User: How does an antibody grip a surface where nonpolar loop residues sit between polar strands and a charged helix? The target is muscle fatty acid-binding protein from scallops (Pectinidae).

Target: MAVLNGKWKLASVDNFAPYLDAIGASGEDKQRGLQGLSADHNIVQEITIDGTSVTIKTTTPLGSTESKATIGQEADQKSMDGRDLKVTYTIDGNSLVESQTGAYTSTNTRSVSGSEMIMTMTSGGVTTTRKYNKQ

Starting Fv: VH: EVKLDETGGGLVQPGRPMKLSCVASGFTFSDYFMNWVRQSPEKGLEWVAQILNPDKSRETYYSDSVKGRFTISRDDSKSSVYLQMNNLRAEDMGIYYCTSLLDDLDYWGQGTLVTVSA VL: DVVMTQTPLSLPVSLGDQASISCRSSQSSLSFLGPSFLHWYLQKPGQSPKLLIYKVSNRASGVPDRFSGSGSGTDFTLKISRVEAEDLGVYFCSQSFVFPITFGGGTKLEIK

Computed backbone of the complex, before any changes:
């Protein structure tokens, strides 16, 4: 899991629009997601895993957010469009798995291949892939 | 104590250039994005430009009203951010603040006045 | 550009009153990273703006708990539960969820 630690800059996005449809984002919320979370927006994810503590800080030119969690403990969280979620982090082999339930269901997985961090997000059989380069 | 000190303002004729400077202290300057925001009675607070930190390749962003005329730059060895203003217009008049403008880490200088008068 | 509309433009109060200031954005201010990037600043006479509230409802360091922020979507409110003399000045809302960063026109809080 320490291999996920570090700063990761978003380099590519695949199939994100259908994923947004699958989680029920529509209209302006969908368009804002497509624009705001694109590879062109200097999005950096800093991951810190220390024992059972997970901290994920995401920084853009316009601001940052931070999520803290304990592996195995369900927590309340807001989705990117403000809806209520329950989130649990688990470890599956060398992958950090984020299970989201509530307003929608999504499985978000982070793993490292070489110098690349691959984040997949799956809802309703629809998978988006976001690839990050090590900073 | 965090401090941002702007200098370089003053009276300038339309069409002429001016360069603003801002010196920072009390925080690790190279970790911060820096911005210029100006204030005038007619337009209120207007964001002008942003420069990212060295880790983000000092990428720059500009408002449409200044794009092509203004250049933001930084010198991290001097904890300084600059605004080169070319071809100044009456609508550029106002108090110019340097500011971090990021989340709860929002530091502002006291401002420097730019007056554009024929 | 996202237009931030504040009401009222002027808010005369007596010390100890509750005050409420509204900010409306021309587009949704919901952040794709969690809370909306909607902020409030106070500019006292002769001073630069100072952050009061960031991301809708978070008080900046040193800001008293009589200040609170709320709202979602396009409609946001700053409340002051008991106005004190040090609260007088001009309040601005601001959005930073898209470029360019934009500010409201301001609300002047002043004594009747």
């Amino acid at each position: 899991m320490a291999v996920l630690n570090g700063k990761w800059k978003l380099a590519s996005v695949d199939n994100f629009a259908p994923y947004l449809d699958a989680i029920g984002a529509s209209g302006e919320d969908k368009q804002r997601g497509l624009q705001g979370l694109s590879a062109d927006h200097n999005i950096v994810q800093e991951i810190t895993i220390d024992g059972t503590s997970v901290t994920i800080k995401t920084t853009t030119p316009l601001g940052s957010t931070e999520s803290k969690a304990t592996i195995g403990q369900e927590a309340d969280q807001k989705s990117m469009d403000g809806r209520d979620l329950k989130v649990t982090y688990t470890i599956d082999g060398n992958s950090l798995v984020e299970s989201q339930t509530g307003a929608y269901t999504s499985t978000n997985t982070r793993s490292v291949s070489g110098s690349e961090m691959i984040m997949t997000m799956t809802s309703g059989g629809v998978t988006t892939t976001r690839k990050y380069n090590k900073q | 104590e965090v401090k941002l000190d702007e200098t370089g303002g003053g009276l300038v004729q339309p069409g002429r250039p001016m360069k603003l400077s801002c010196v920072a202290s009390g925080f690790t300057f190279s970790d911060y994005f820096m911005n210029w925001v100006r204030q005038s009675p007619e337009k209120g607070l207007e964001w002008v430009a942003q420069i990212l930190n060295p880790d983000k390749s000092r990428e720059t962003y500009y408002s449409d009203s200044v794009k092509g005329r203004f250049t933001i730059s930084r010198d991290d060895s001097k904890s300084s951010v600059y605004l080169q203003m070319n071809n100044l217009r009456a609508e550029d008049m106002g108090i110019y603040y340097c500011t971090s403008l990021l989340d709860d880490l929002d530091y502002w200088g006291q401002g420097t006045l730019v007056t554009v008068s024929a | 550009d996202v237009v931030m509309t504040q009401t009222p433009l002027s808010l005369p109060v007596s010390l100890g009153d509750q005050a409420s200031i509204s900010c409306r954005s021309s587009q949704s201010s919901l952040s794709f990273l969690g809370p909306s990037f909607l902020h409030w600043y106070l500019q006292k006479p002769g001073q630069s703006p100072k952050l009061l509230i960031y991301k809708v409802s978070n008080r900046a360091s040193g800001v008293p708990d009589r200040f609170s922020g709320s709202g979602s979507g396009t409609d946001f409110t700053l409340k002051i539960s008991r106005v004190e003399a040090e609260d007088l000045g001009v309040y601005f809302c601001s959005q930073s969820f898209v470029f360019p960063i934009t500010f409201g026109g301001g609300t002047k809080l002043e004594i009747k």

Advisor: It must cover nonpolar atoms without stranding polar ones. Every structure and binding effect here is computed, not measured. Numbering is sequential along each chain; antibody residues carry VH or VL, and unlabelled residues are the target's.

User: Round one makes VL V98Q and VL F99H in CDR-L3. The valine rests on helix residue R32, the phenylalanine on loop residues P61 and L62. What happens?

Advisor: The pair is predicted to be tolerated, without displacing the start as the running best. Glutamine only grazes R32 and L62, while histidine covers L62 alone, perhaps sufficient for a flat ring here.

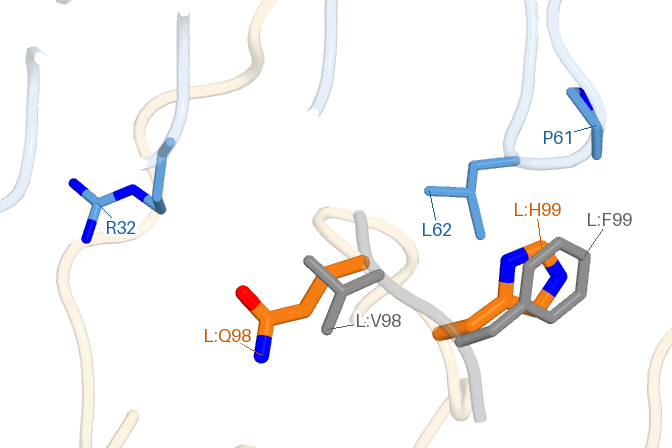
VL V98Q and VL F99H beside R32, P61 and L62, with old side chains gray, new ones orange and target residues blue. Only one of the repeated predictions is pictured each time, with dashes for its possible hydrogen bonds; the discussion ignores those that don't recur across predictions.

User: What about VL F99V with VL I101R? Both original residues touch L62.

Advisor: That scores far below the start, with no reliable pose. Removing a ring and putting charge beside leucine could each hurt.

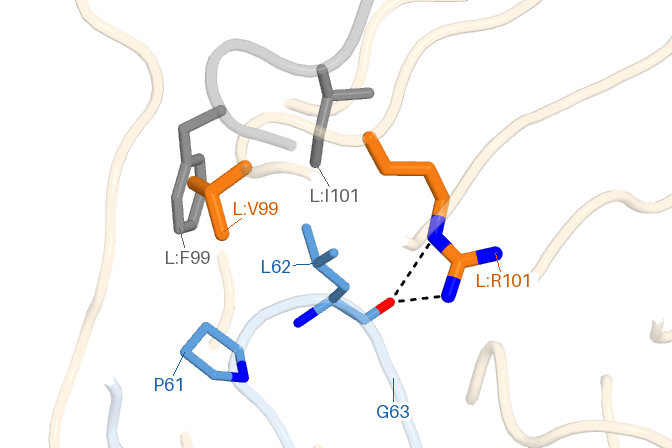
VL F99V and VL I101R near P61, L62 and G63.

User: And VL S28A with VL F97L? The CDR-L1 serine's backbone hydrogen-bonds to R32; the phenylalanine brushes R32 and L62.

Advisor: They are predicted to be severely damaging. No dependable pose emerges, and these modest original contacts do not explain why.

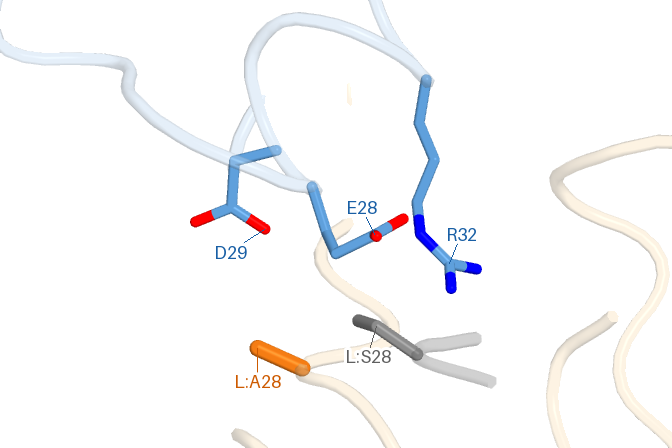
VL S28A near E28, D29 and R32.

User: Suppose VL F97L comes with VH F33W and VL F32V. VH F33, in CDR-H1, covers T59 and P61; VL F32 covers G33 and L37.

Advisor: The trio scores far below the start, its placement uncertain. VL F97L is shared with the previous round, making it a suspect, but nothing isolates it.

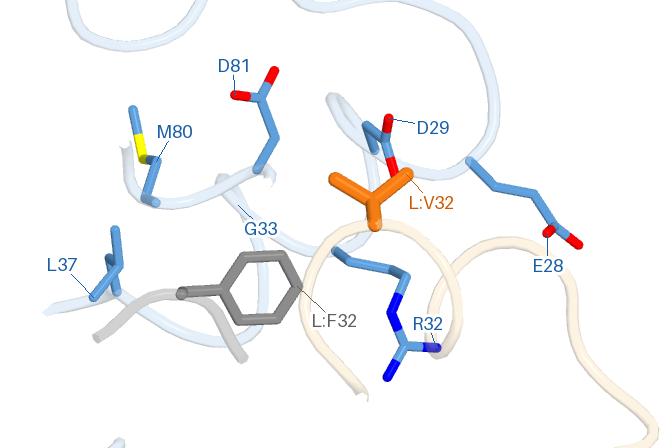
VL F32V, laid onto the earlier pose, near R32, G33, L37, M80 and D81.

User: How does VH K56M fare? This CDR-H2 lysine lies against strand residue V44.

Advisor: It is predicted to be advantageous and becomes the running best. Methionine contacts both V44 and N42, although VL L30 loses its packing on D81. A flexible, uncharged chain probably suits the valine surface better than lysine does.

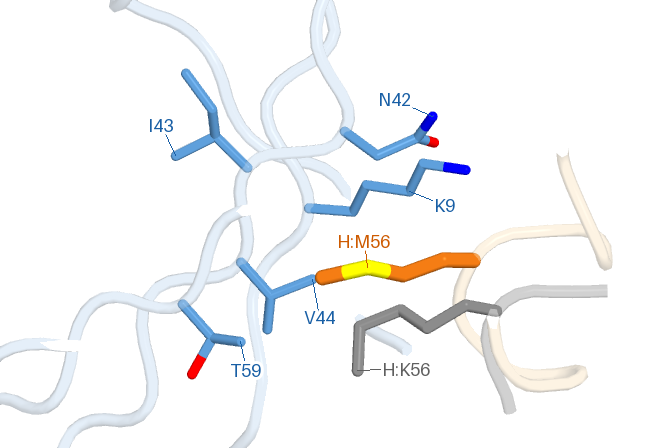
VH K56M among K9, N42, I43, V44 and T59.

User: Now VL L30V with VL F32V? In the running best, the leucine skims R32, D81 and G82; the phenylalanine contacts G33, L37, M80 and D81.

Advisor: They score level with the running best, which stays. VL V30 touches D81 and hydrogen-bonds to R32 through its backbone, while VL V32 meets G36 and L37. These contacts may offset losing the ring.

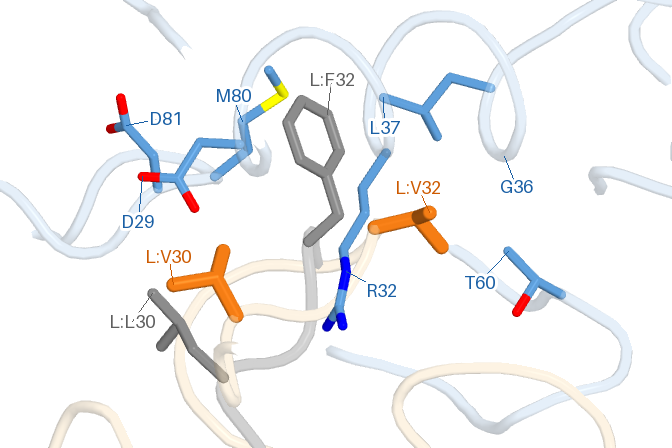
VL L30V and VL F32V near R32, G36, L37, M80 and D81.

User: What does VH F33H do to the ring lying on T59 and P61?

Advisor: The variant scores below the running best. Histidine only grazes T59, T60 and P61, and VH L102 loses G63. A smaller, more polar ring probably covers proline less well.

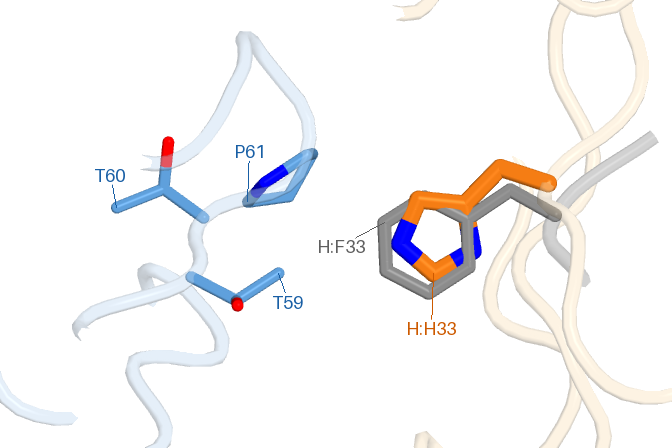
VH F33H beside T59, T60 and P61.

User: And VL S28E, where serine now just brushes R32?

Advisor: The edit is predicted to be damaging. Glutamate also barely reaches R32, forming no salt bridge. Nearby E28 and D29 might repel it, but the contacts leave the cause open.

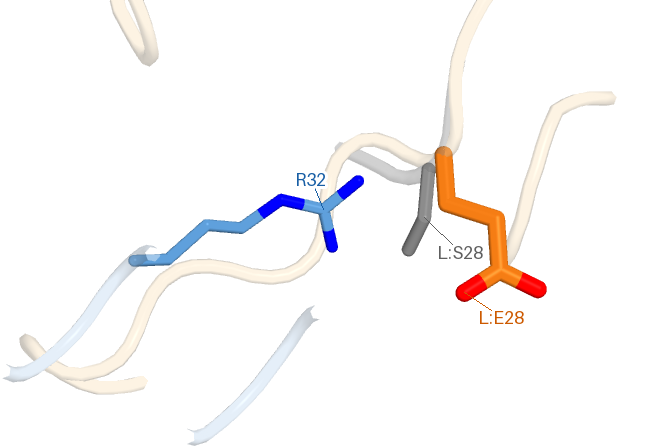
VL S28E beside R32.

User: What about VH F33G, removing the side chain that meets T59 and P61?

Advisor: It scores below the running best. Glycine makes no lasting contact, and the VL contacts shift. Together with histidine, this suggests that nonpolar coverage here matters.

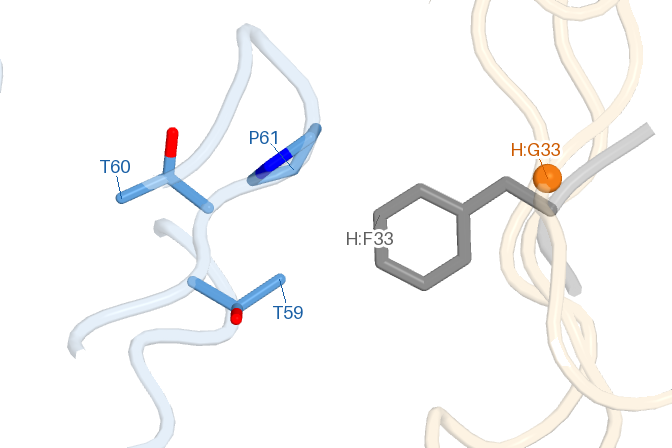
VH F33G near T59, T60 and P61.

User: How about VH F33W with VL F99I? Both phenylalanines touch P61, with the first also on T59 and the second on L62.

Advisor: The prediction is heavily damaging, with no trustworthy pose. Tryptophan may crowd the loop, or isoleucine may replace a flat ring poorly, as valine might have earlier. Neither is tested alone.

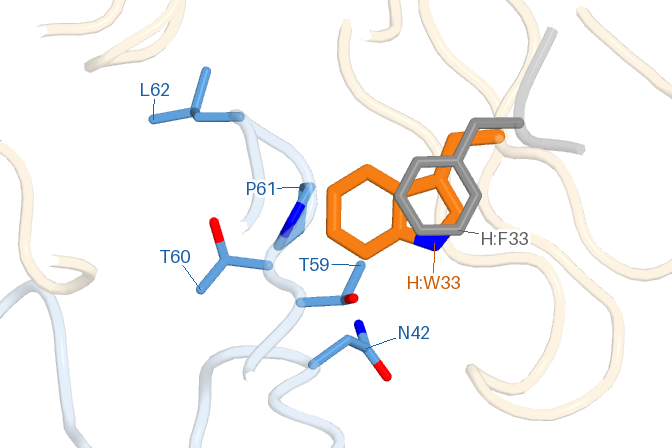
VH F33W, laid onto the earlier pose, near N42, T59, T60, P61 and L62.

User: Next come VH L52N, VH D103N and VL S96T. The leucine contacts N42 and P61, the CDR-H3 aspartate hydrogen-bonds to S64, and the serine bonds to L62's backbone.

Advisor: Together they are predicted to be tolerated, but are not carried forward. VH N52 skims P61, VH N103 loses steady contact, and VL T96 keeps the backbone bond. VH M56 may compensate by reaching T60 and P61 and bonding to N42 through its backbone.

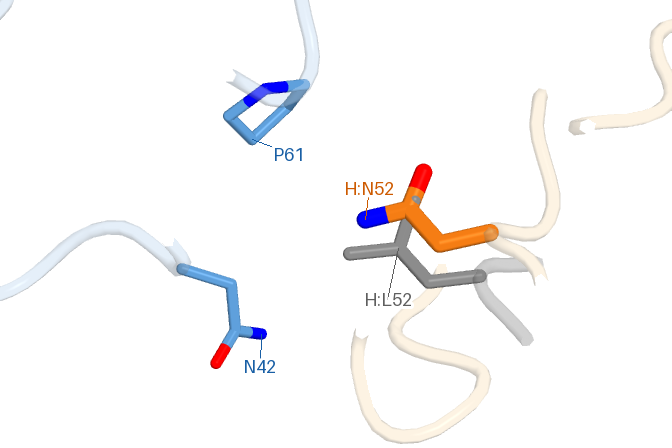
VH L52N beside N42 and P61.

User: What if VL S96T, at that same L62 bond, accompanies VL L30W and VL L33D? VL L30 skims R32, D81 and G82; VL L33 rests on T60 and T65.

Advisor: The result scores about even, leaving the running best unchanged. Tryptophan spreads across R32, G33, L37, M80 and D81, aspartate hydrogen-bonds to T65 and S67, and threonine adds packing on L62. The strand's hydroxyls seem able to accommodate a polar partner.

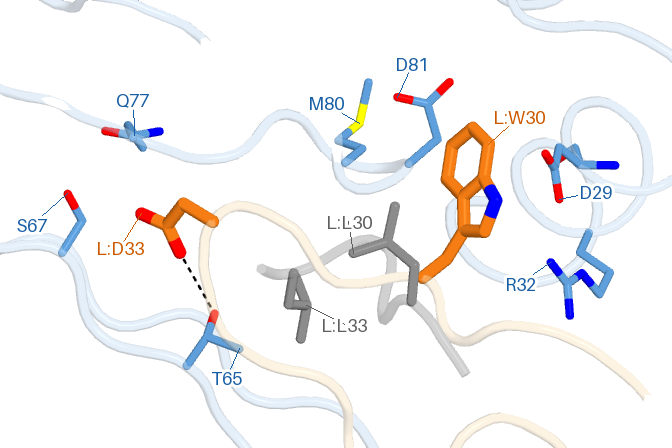
VL L30W and VL L33D near R32, T65, S67, M80 and D81, with the old binder laid onto the new pose.

User: And VH D55Q, where the CDR-H2 aspartate forms a salt bridge with K7?

Advisor: It is predicted to be tolerated, with no gain, so aspartate stays. Glutamine hydrogen-bonds to K7, suggesting that the charge is dispensable.

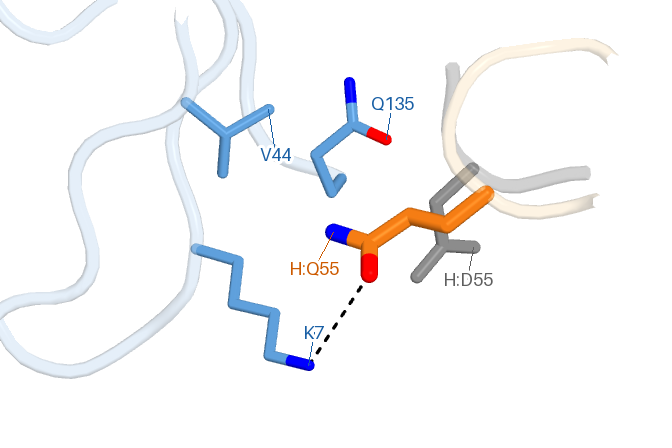
VH D55Q near K7, V44 and Q135.

User: What does VL F37Y do? This CDR-L1 ring lies against L62, G63 and T65.

Advisor: It scores far below the running best and yields no convincing pose. Only a hydroxyl is added, so the ring probably sits too snugly for it, or buries it without a partner.

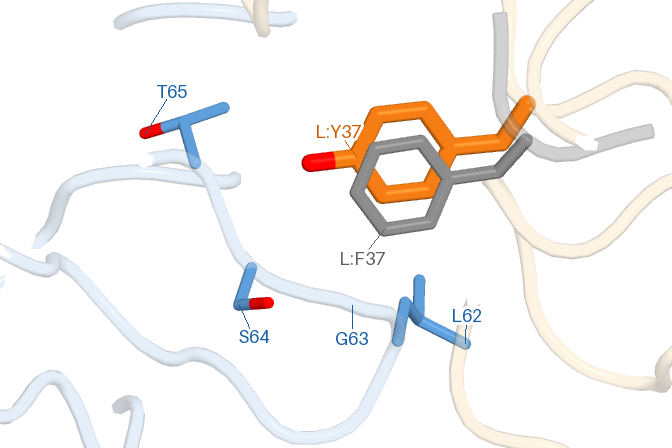
VL F37Y beside L62, G63, S64 and T65.

User: Consider VH L105F, VL S96T and VL F99H. The CDR-H3 leucine has no steady target contact, the serine bonds to L62's backbone, and the phenylalanine covers P61 and L62.

Advisor: This combination scores above the running best and replaces it. Threonine keeps the bond and packs on L62, which histidine also touches. VH F105 stays off the target, while VH D103 gains G63, VH F33 loses T59 and the K7 salt bridge disappears. Better fit around L62 or indirect loop support could explain the gain; no single edit can be credited.

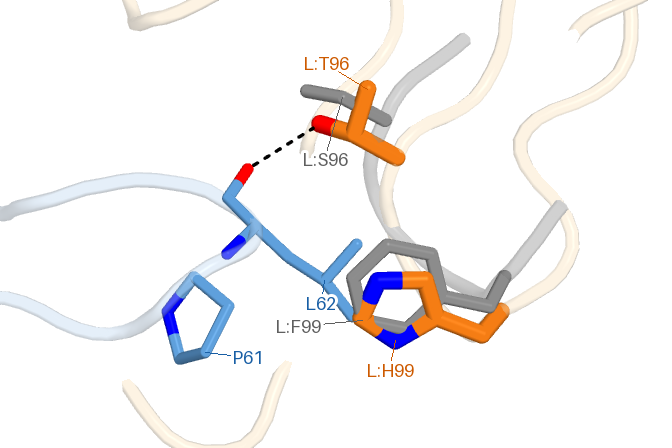
VL S96T and VL F99H beside P61 and L62.

User: What about VL P35A with VL F97T? The CDR-L1 proline touches T65, and the phenylalanine grazes L62.

Advisor: The pair is predicted to be advantageous and is carried forward. Alanine barely meets T65, while threonine packs on R32. VL S28 gains a hydrogen bond to E28 and the VL S29 backbone gains one to R32, though VL F37 loses L62 and S64. Together the edits may let CDR-L1 settle against the helix.

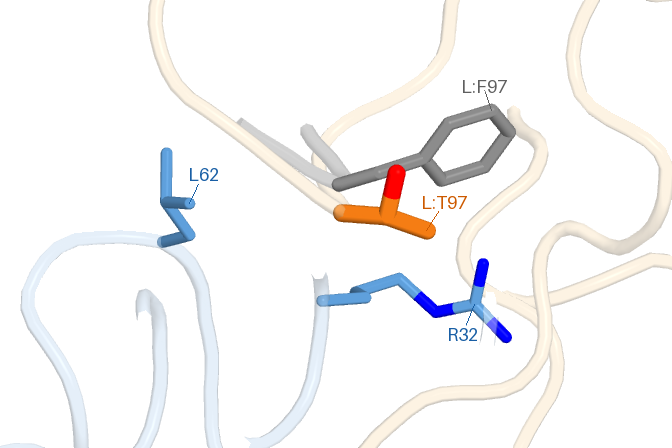
VL F97T near R32 and L62.

User: Which design comes out best overall?

Advisor: That one, which scores far above the start and has a confidently predicted interface. It carries VH K56M, VH L105F, VL P35A, VL S96T, VL F97T and VL F99H.

Final Fv: VH: EVKLDETGGGLVQPGRPMKLSCVASGFTFSDYFMNWVRQSPEKGLEWVAQILNPDMSRETYYSDSVKGRFTISRDDSKSSVYLQMNNLRAEDMGIYYCTSLLDDFDYWGQGTLVTVSA VL: DVVMTQTPLSLPVSLGDQASISCRSSQSSLSFLGASFLHWYLQKPGQSPKLLIYKVSNRASGVPDRFSGSGSGTDFTLKISRVEAEDLGVYFCSQTTVHPITFGGGTKLEIK

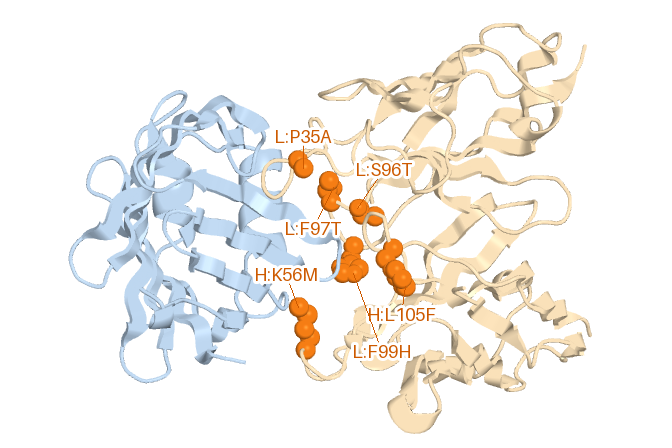
The final complex, with the target pale blue, the binder pale orange and side chains differing from the start as orange spheres.

User: So what does this target want from a binder?

Advisor: The predictions favor enclosing the stretch from P61 to T65. That means phenylalanine at VH 33 over P61 and at VL 37 against G63 and T65, with a flat ring at VL 99 and isoleucine at VL 101 beside L62. VH Q50 and a hydroxyl-bearing residue at VL 96 hydrogen-bond to the loop's backbone.

On the flanks, they favor methionine at VH 56 against N42 and V44, and small polar residues at VL 28 and VL 97 facing E28 and R32, with threonine at VL 97 supported only alongside VL P35A. VH 55 and VL 30, 32 and 33 appear more forgiving.

They argue against tyrosine at VL 37, histidine or glycine at VH 33, and glutamate at VL 28. VH F33W, VL S28A, VL F97L, VL F99V, VL F99I and VL I101R also warrant caution, though their large predicted losses come only in combinations.